# Side-chain recognition between a nanobody and an EndoU domain-containing protein

Target, an EndoU domain-containing protein from Betaproteobacteria: MSRPIVTGCHAAFSLGERVRIVAGTEPVAHPDGCFEALIEMSDGHGQWIPKLGYNTFFPPTWSDARIRYEAAEAFKQGRPRTRFKALSPGGVVIQFEWDESQSRTCFYPLQGNR

Starting nanobody, numbered sequentially rather than by an antibody scheme: DVQLVESGGGLVQAGGSLGLSCAASGTISKYNVMGWYRQAPGKQREMVATSPDVDDLTYADSAKGRFTISRDNAKNTVYLQMNSLKPEDTAVYYCNYKRLDDDGDVYSYWGQGTQVTVSS

The predicted pose of the binder on its target:
Amino acid sequence: MSRPIVTGCHAAFSLGERVRIVAGTEPVAHPDGCFEALIEMSDGHGQWIPKLGYNTFFPPTWSDARIRYEAAEAFKQGRPRTRFKALSPGGVVIQFEWDESQSRTCFYPLQGNR
Amino acid sequence: DVQLVESGGGLVQAGGSLGLSCAASGTISKYNVMGWYRQAPGKQREMVATSPDVDDLTYADSAKGRFTISRDNAKNTVYLQMNSLKPEDTAVYYCNYKRLDDDGDVYSYWGQGTQVTVSS
Repeated sequence: MSRPIVTGCHAAFSLGERVRIVAGTEPVAHPDGCFEALIEMSDGHGQWIPKLGYNTFFPPTWSDARIRYEAAEAFKQGRPRTRFKALSPGGVVIQFEWDESQSRTCFYPLQGNR
Repeated sequence: DVQLVESGGGLVQAGGSLGLSCAASGTISKYNVMGWYRQAPGKQREMVATSPDVDDLTYADSAKGRFTISRDNAKNTVYLQMNSLKPEDTAVYYCNYKRLDDDGDVYSYWGQGTQVTVSS
């Protein structure tokens, strides 16, 4: 049974080697503890490629284990399909998507609505 | 379409206790997450504790061991018992209710807040 995998660009502890915040820009915090930032991702060859639009991160106080736990619980309570939203016990809205290019379900946080 | 009624705030001396409650009414979903958040002057709102309608309570580190969230699902009411209060706990406390609809859309509702003031 495959389980959803968080991509490294949505966990704050992953900032540094493969993902970085665009210089001169400021993150935007949200009440649920998530934040958004403009990021660049490393191509592995010394270049940094900006991602179009804001990238949402899980709360910076959440460890990898906590993120996996919250996503697993949200997945159980959602209505699984190729793309769906669910609520984690910590109150974070999580988007799940089937990633055809990597043949796996990915997930990332959404900022709360309203 | 969801209304939240908060109560229980007030002024208390350091070391004291206070209980908050929040009743939700209106469009109540099968799965929802209720929680308490707080905002001190000059700071961003932060999570204090959350309770889904199943057993999986979550606490901020600052609340662990002192605060207890509990829930009465029959009344759609969430409670926060705050013990060993410190001046640093002074804030407006907000109730939050999040739900999914049948199409998978998420809705989030906030109470108007109740002031908690802890004097030394």

All structures and binding outcomes described here came from computational prediction, not from measurement.

## 1. D102→P

The first mutant carried D102→P and was predicted to bind more loosely than the baseline, the best design so far. In CDR3, D102 had formed a salt bridge with target R79 and hydrogen-bonded to it through the backbone. The mutant could not be placed reliably. Proline lacks both a charge and a backbone NH, and it restricts the loop, so any of these differences may have mattered.

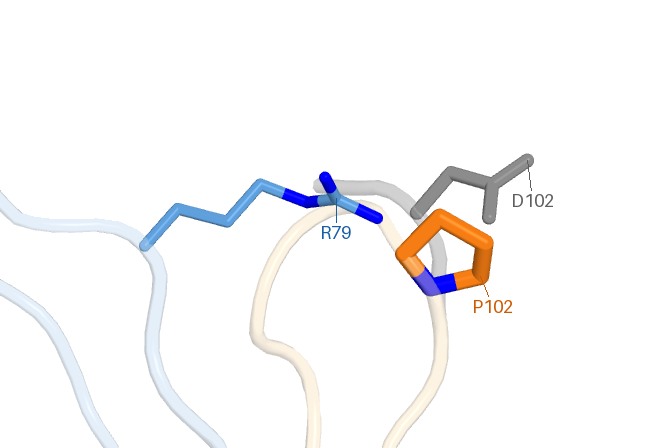
D102→P beside target R79, with the old side chain in gray, the new one in orange and target residues in blue. Throughout, dashed lines are the polar contacts of just the one model drawn; the text counts only contacts that most of the models share.

## 2. T50→S + S108→G

Predicted binding after T50→S + S108→G was greatly reduced. T50 in CDR2 had donated a hydrogen bond to the backbone of target P89 and rested against G90, while S108 in CDR3 only grazed target N113 and R114. Serine keeps threonine's hydroxyl but loses its methyl group, and glycine makes a chain more flexible. No dependable complex emerged, and the two effects could not be separated.

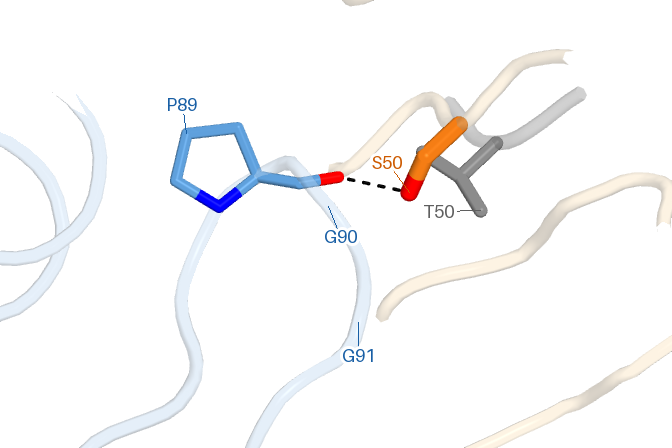
T50→S with target P89, G90 and G91.

## 3. D103→E + Y107→H

When the binder took on D103→E + Y107→H, predicted binding was about the same, and the baseline stood. The backbone hydrogen bond from D103 to target R81 gave way to marginal contact with R79 and R81. H107 lost the tyrosine's faint touch on target N113, and binder L100 stopped packing against A86 and L87. These CDR3 contacts were apparently dispensable in this mutant.

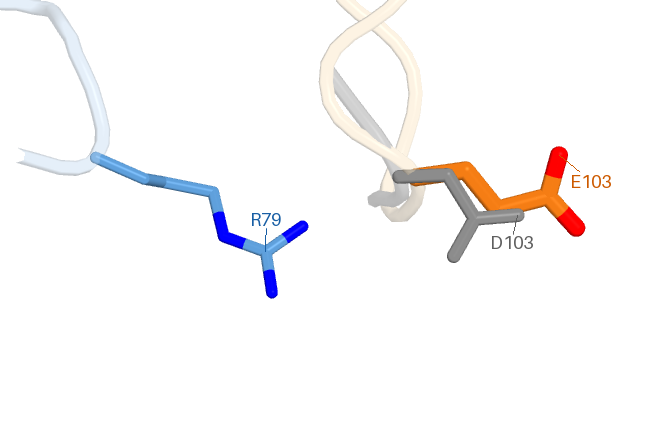
D103→E near target R79.

## 4. R99→K + L100→D

Following R99→K + L100→D, the binder was expected to hold the target far less tightly. In CDR3, R99 had only brushed target L87, whereas L100 lay against A86 and L87. The mutant's position was uncertain. A carboxylate on that nonpolar strand surface would be costly to strip of water, although lysine may also have been a poor substitute for arginine.

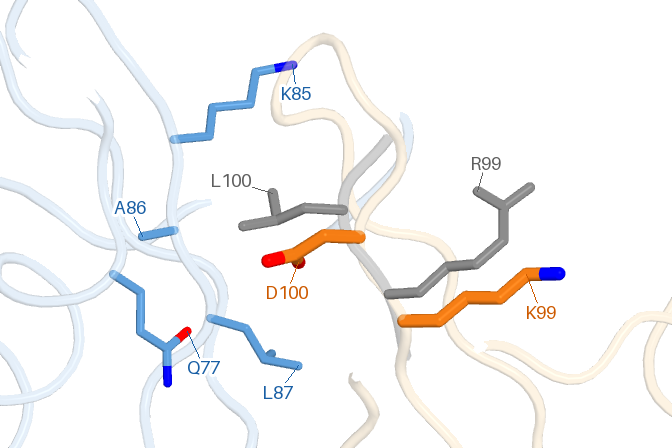
R99→K + L100→D with target Q77, K85, A86 and L87.

## 5. T50→S + R99→L

Here T50→S + R99→L sharply lowered predicted binding, leaving no trustworthy arrangement of the two chains. Binder position 50 again lost a methyl group beside target P89 and G90, and position 99, at the edge of target L87, lost its charge. Leucine might seem a natural partner for L87, but any benefit was invisible in this pairing.

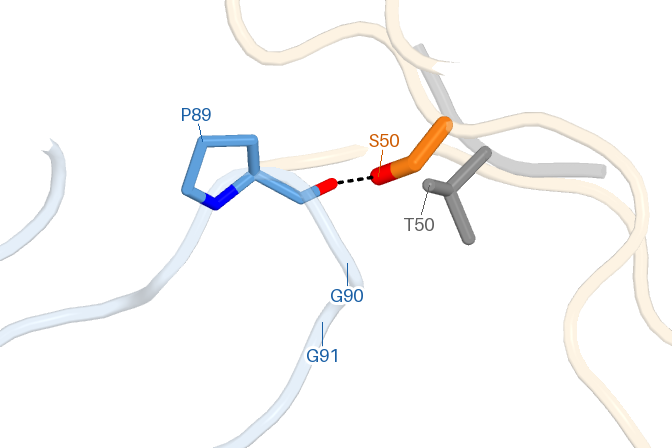
T50→S beside the target segment P89, G90 and G91.

## 6. Y31→L

The substitution evaluated next was Y31→L, and the mutant was a looser binder in the prediction. Y31 in CDR1 had packed against target Q77 and L87 and hydrogen-bonded to the L87 backbone. The new contacts could not be established. Leucine is hydrophobic but shorter and has no hydroxyl, which suggested that this site needed tyrosine's reach, its hydrogen bond or both.

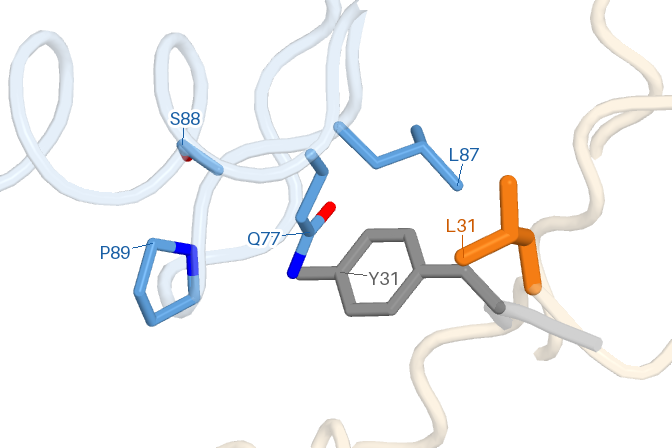
Y31→L with target Q77, L87, S88 and P89.

## 7. P52→F + D102→E

Computed binding after P52→F + D102→E was reduced, and no convincing binding mode was found. P52 in CDR2 had sat against target P89, where a phenyl ring may have been too bulky. Glutamate preserved the charge that D102 offered target R79 but moved it outward by one methylene group. Either substitution could have been responsible.

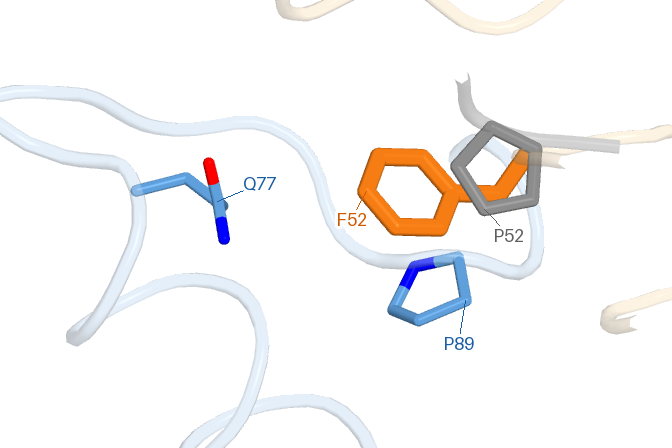
P52→F near target Q77 and P89.

## 8. V33→S + T58→D

With V33→S + T58→D, the predicted result was a large loss of binding. V33 in CDR1 had packed against target L87, and T58 in CDR2 against G90. The mutant's placement was unreliable, but both substitutions made a packing residue more polar. Serine would cover L87 poorly, and aspartate may have been repelled by nearby target E70.

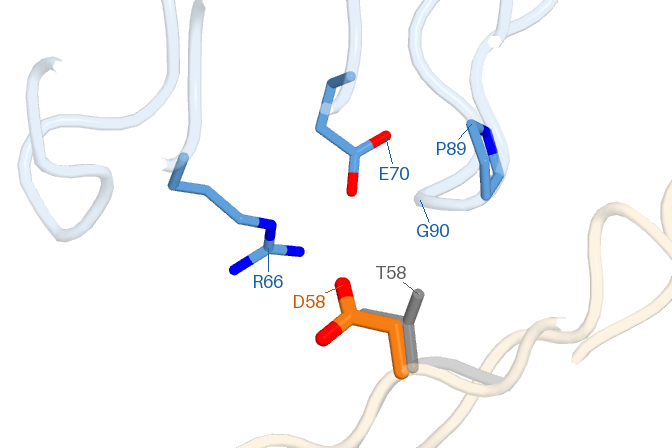
T58→D, overlaid on the baseline pose, with target R66, E70, P89 and G90.

## 9. T50→Q

Following T50→Q alone, the binder was predicted to bind much less tightly, with no well-defined complex. Glutamine can donate hydrogen bonds, as T50 did to the backbone of target P89, but it is longer and more flexible. Together with the two serine mutants, this suggested that the space against target P89 and G90 suited threonine's compact, branched shape.

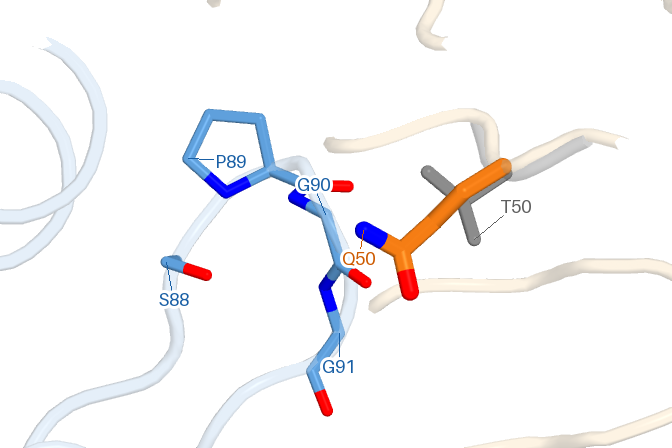
T50→Q, overlaid on the baseline pose, with target S88, P89, G90 and G91.

## 10. R99→V + Y107→L

Here R99→V + Y107→L lowered predicted binding steeply, and the mutant found no secure position. The original residues had made only glancing contacts, R99 with target L87 and Y107 with target N113. Those contacts did not explain so large an effect, and a disturbance of the CDR3 conformation was one possibility.

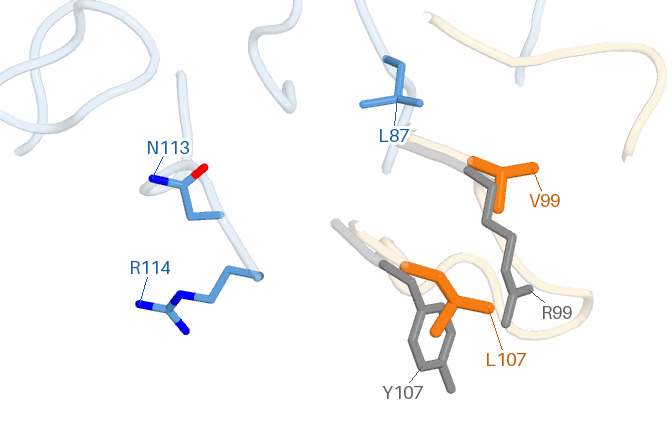
R99→V + Y107→L with target L87, N113 and R114.

## 11. Y31→L + Y107→L

The pair under evaluation was Y31→L + Y107→L, which gave a far looser binder by prediction and no interpretable interface. It removed the tyrosine that engaged target Q77 and L87, along with the one bordering N113. Because Y31→L alone had been less damaging, leucine at binder position 107 probably added a cost of its own.

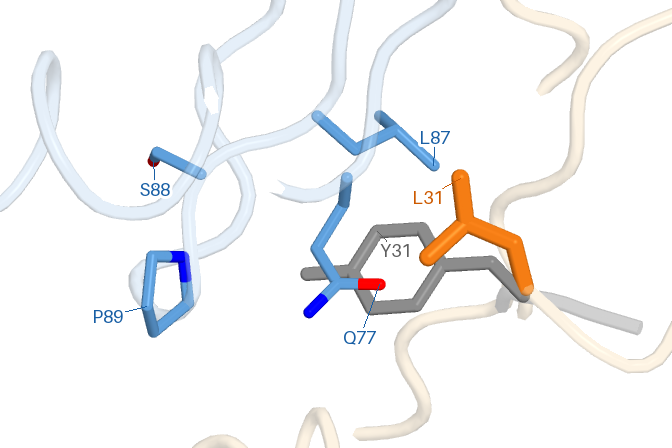
Y31→L, overlaid on the baseline pose, with target Q77, L87, S88 and P89.

## 12. P52→A + T58→F

Predicted binding after P52→A + T58→F was improved, and this mutant became the baseline. A52 still packed against target P89. Where T58 had reached only G90, F58 also covered P89 and the helix residues R66, Y69 and E70. An aromatic ring can lie against proline and the aliphatic stems of charged side chains, so this broader packing was a plausible source of the gain, although neither substitution was tested alone.

The rest of the interface adjusted. Binder V33 gained contact with P89 and S108 with N113, while L100 ceased packing on L87 and V106 on K85. T50 lost its hydrogen bond to P89, so that bond was evidently not essential.

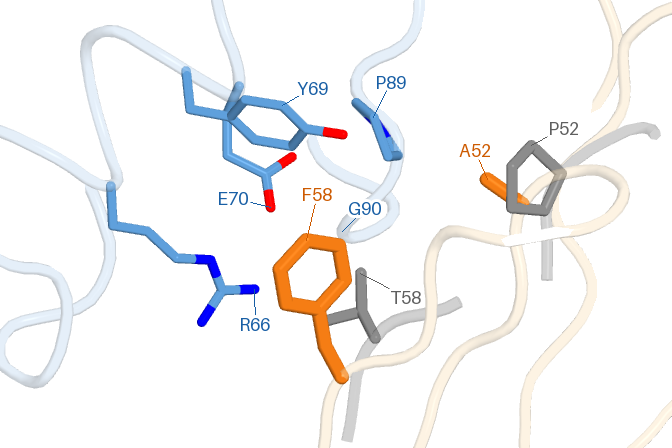
P52→A + T58→F with target R66, Y69, E70, P89 and G90.

## 13. D103→Y + G104→P

When the new baseline took on D103→Y + G104→P, the result was a large predicted loss of binding. Both CDR3 residues had lain at the fringe of the interface, D103 near target R79 and R81, and G104 near R79 and K85. The mutant could not be positioned with confidence. Removing an acid from this basic patch, or forcing proline into a flexible turn, could each have hurt.

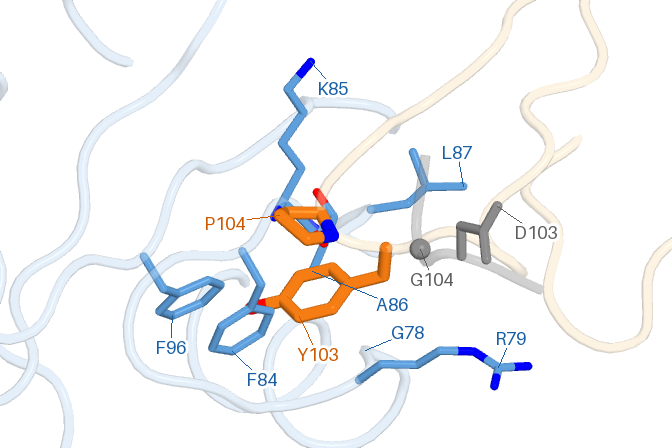
D103→Y + G104→P, overlaid on the baseline pose, with target G78, R79, F84 to L87 and F96.

## 14. R99→V

Following R99→V alone, binding was expected to be far weaker, and the modelled complex was unreliable. This isolated a CDR3 position that had otherwise been changed only in pairs. Since R99 scarcely met target L87, its importance was probably indirect, perhaps in holding the loop so that neighboring K98 could pack against the target.

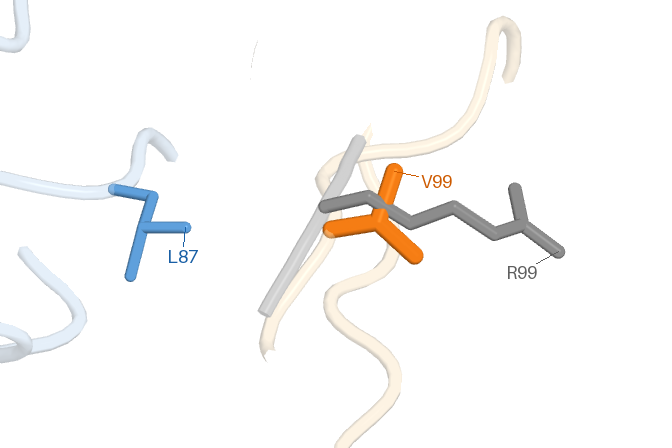
R99→V beside target L87.

## 15. V54→T

Here V54→T raised predicted binding and was carried forward. V54 in CDR2 had made no persistent target contact, whereas T54 lightly touched Q77 and P89. Elsewhere, binder S108 stopped packing against N113. Threonine keeps valine's shape while replacing a methyl with a hydroxyl, which may have suited a partly exposed rim, but the contacts were too slight to explain the gain.

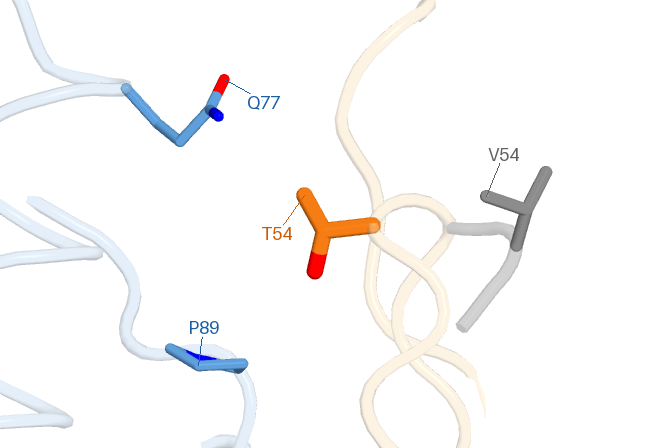
V54→T with target Q77 and P89, the previous binder overlaid on the new pose.

## 16. G104→D + V106→L

The mutant evaluated was G104→D + V106→L, predicted to bind about as tightly as the baseline, which was retained. D104 turned a marginal CDR3 position into one that formed a salt bridge with target R81, packed against K85 and hydrogen-bonded to the K85 backbone.

L106 kept the valine's contact with target V93 but exchanged A86 and L87 for G112 and N113, with a backbone hydrogen bond to N113. Binder L100 now packed against A86 and L87. The cost of desolvating an acid and constraining the loop may have offset these new interactions.

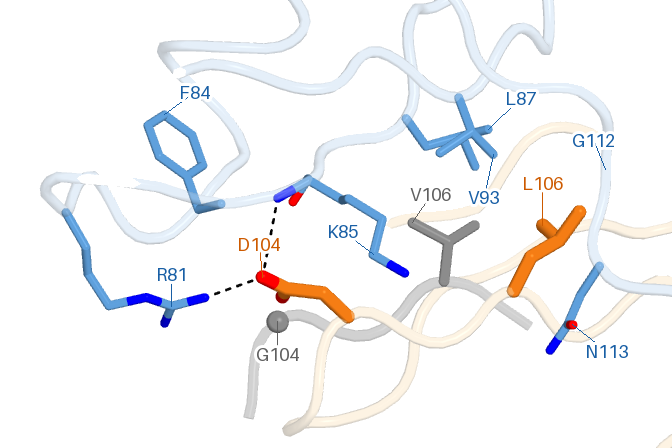
G104→D + V106→L with target R81, F84, K85, L87, V93, G112 and N113.

## 17. D53→S + D105→N

Computed binding after D53→S + D105→N was improved, and both substitutions entered the baseline. Neither position 53 in CDR2 nor position 105 in CDR3 made lasting contact with the target, before or after, so direct contacts offered no explanation. Removing two negative charges may have altered loop preferences or longer-range electrostatics.

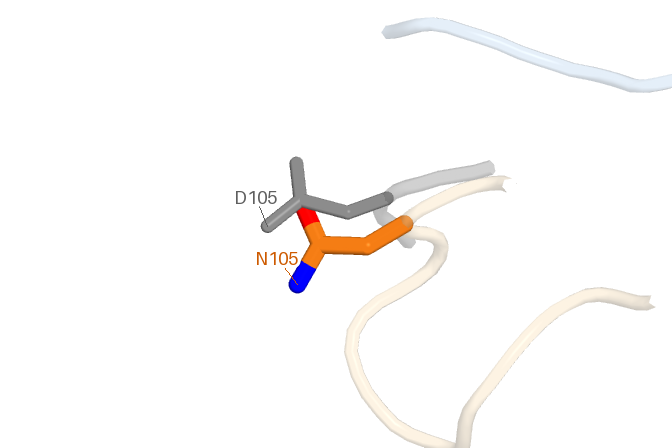
D105→N, with no target residue close enough to be drawn.

## 18. R99→Y + V106→L

On taking R99→Y + V106→L, the binder lost predicted affinity, and the baseline was kept. Y99 skimmed target L87 as arginine had, and L106 packed against V93 as valine had. Binder L100 gained packing on K85 and A86, but D102 lost its backbone hydrogen bond to R79. The earlier results at position 99 made the loss of arginine the likelier cause, though this pair did not isolate it.

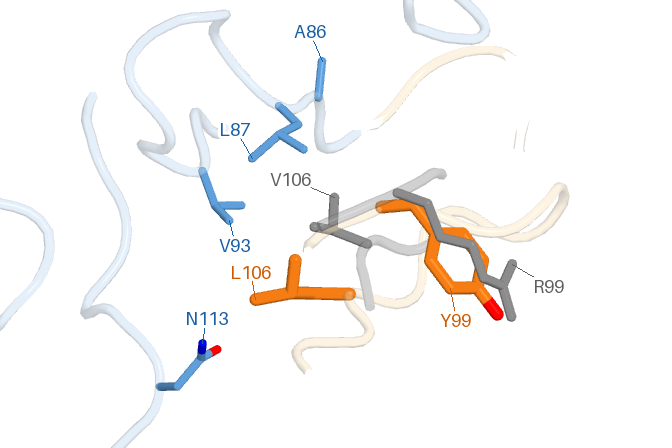
R99→Y + V106→L with target A86, L87, V93 and N113.

## The final design

The best design was mutant 17, which carried P52→A + D53→S + V54→T + T58→F + D105→N. It was predicted to bind far better than the starting nanobody, with moderate confidence in the modelled interface.

Final sequence: DVQLVESGGGLVQAGGSLGLSCAASGTISKYNVMGWYRQAPGKQREMVATSASTDDLFYADSAKGRFTISRDNAKNTVYLQMNSLKPEDTAVYYCNYKRLDDDGNVYSYWGQGTQVTVSS

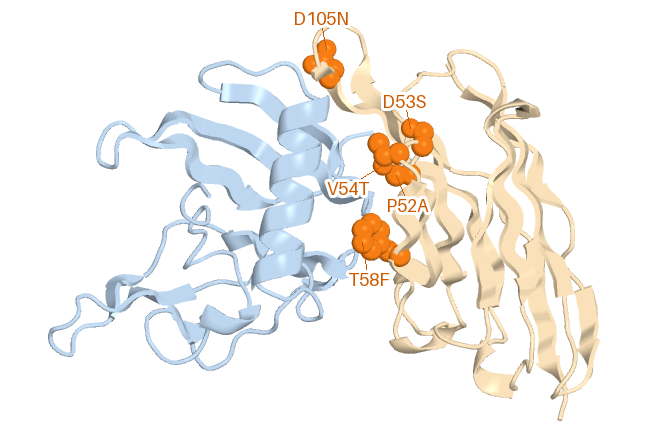
The final complex, with the target in pale blue, the binder in pale orange and the side chains that differ from the start as orange spheres.

## What the predictions favored

The interface centered on the target stretch from L87 to G91. Binder Y31, V33 and K98 surrounded L87, while V33, A52, D56 and F58 covered P89. The predictions favored tyrosine at 31, able to both pack and hydrogen-bond, and threonine at 50. Mutants with paired substitutions also pointed to a nonpolar residue at 33, a small one at 52 and an aromatic ring at 58 that reached the target helix.

Around this center, binder D56 hydrogen-bonded to target Y69 despite lying near the like charge of E73, and framework residues Y37, R45 and M47 met target P31. In CDR3, V106 packed against target V93, and aspartate was preferred at 102, where the backbone bonded to R79. Neutral polar residues were favored at 53, 54 and 105, for reasons the contacts left unclear.

The predictions argued against replacing R99, slight as its contact was, because every mutant lacking it fared worse. Mutants with proline at 102 or 104, leucine at 107, or aspartate at 58 or 100 also did poorly, although of these only proline at 102 was tested alone. Additional contacts at the CDR3 rim, even a salt bridge, did not guarantee tighter predicted binding.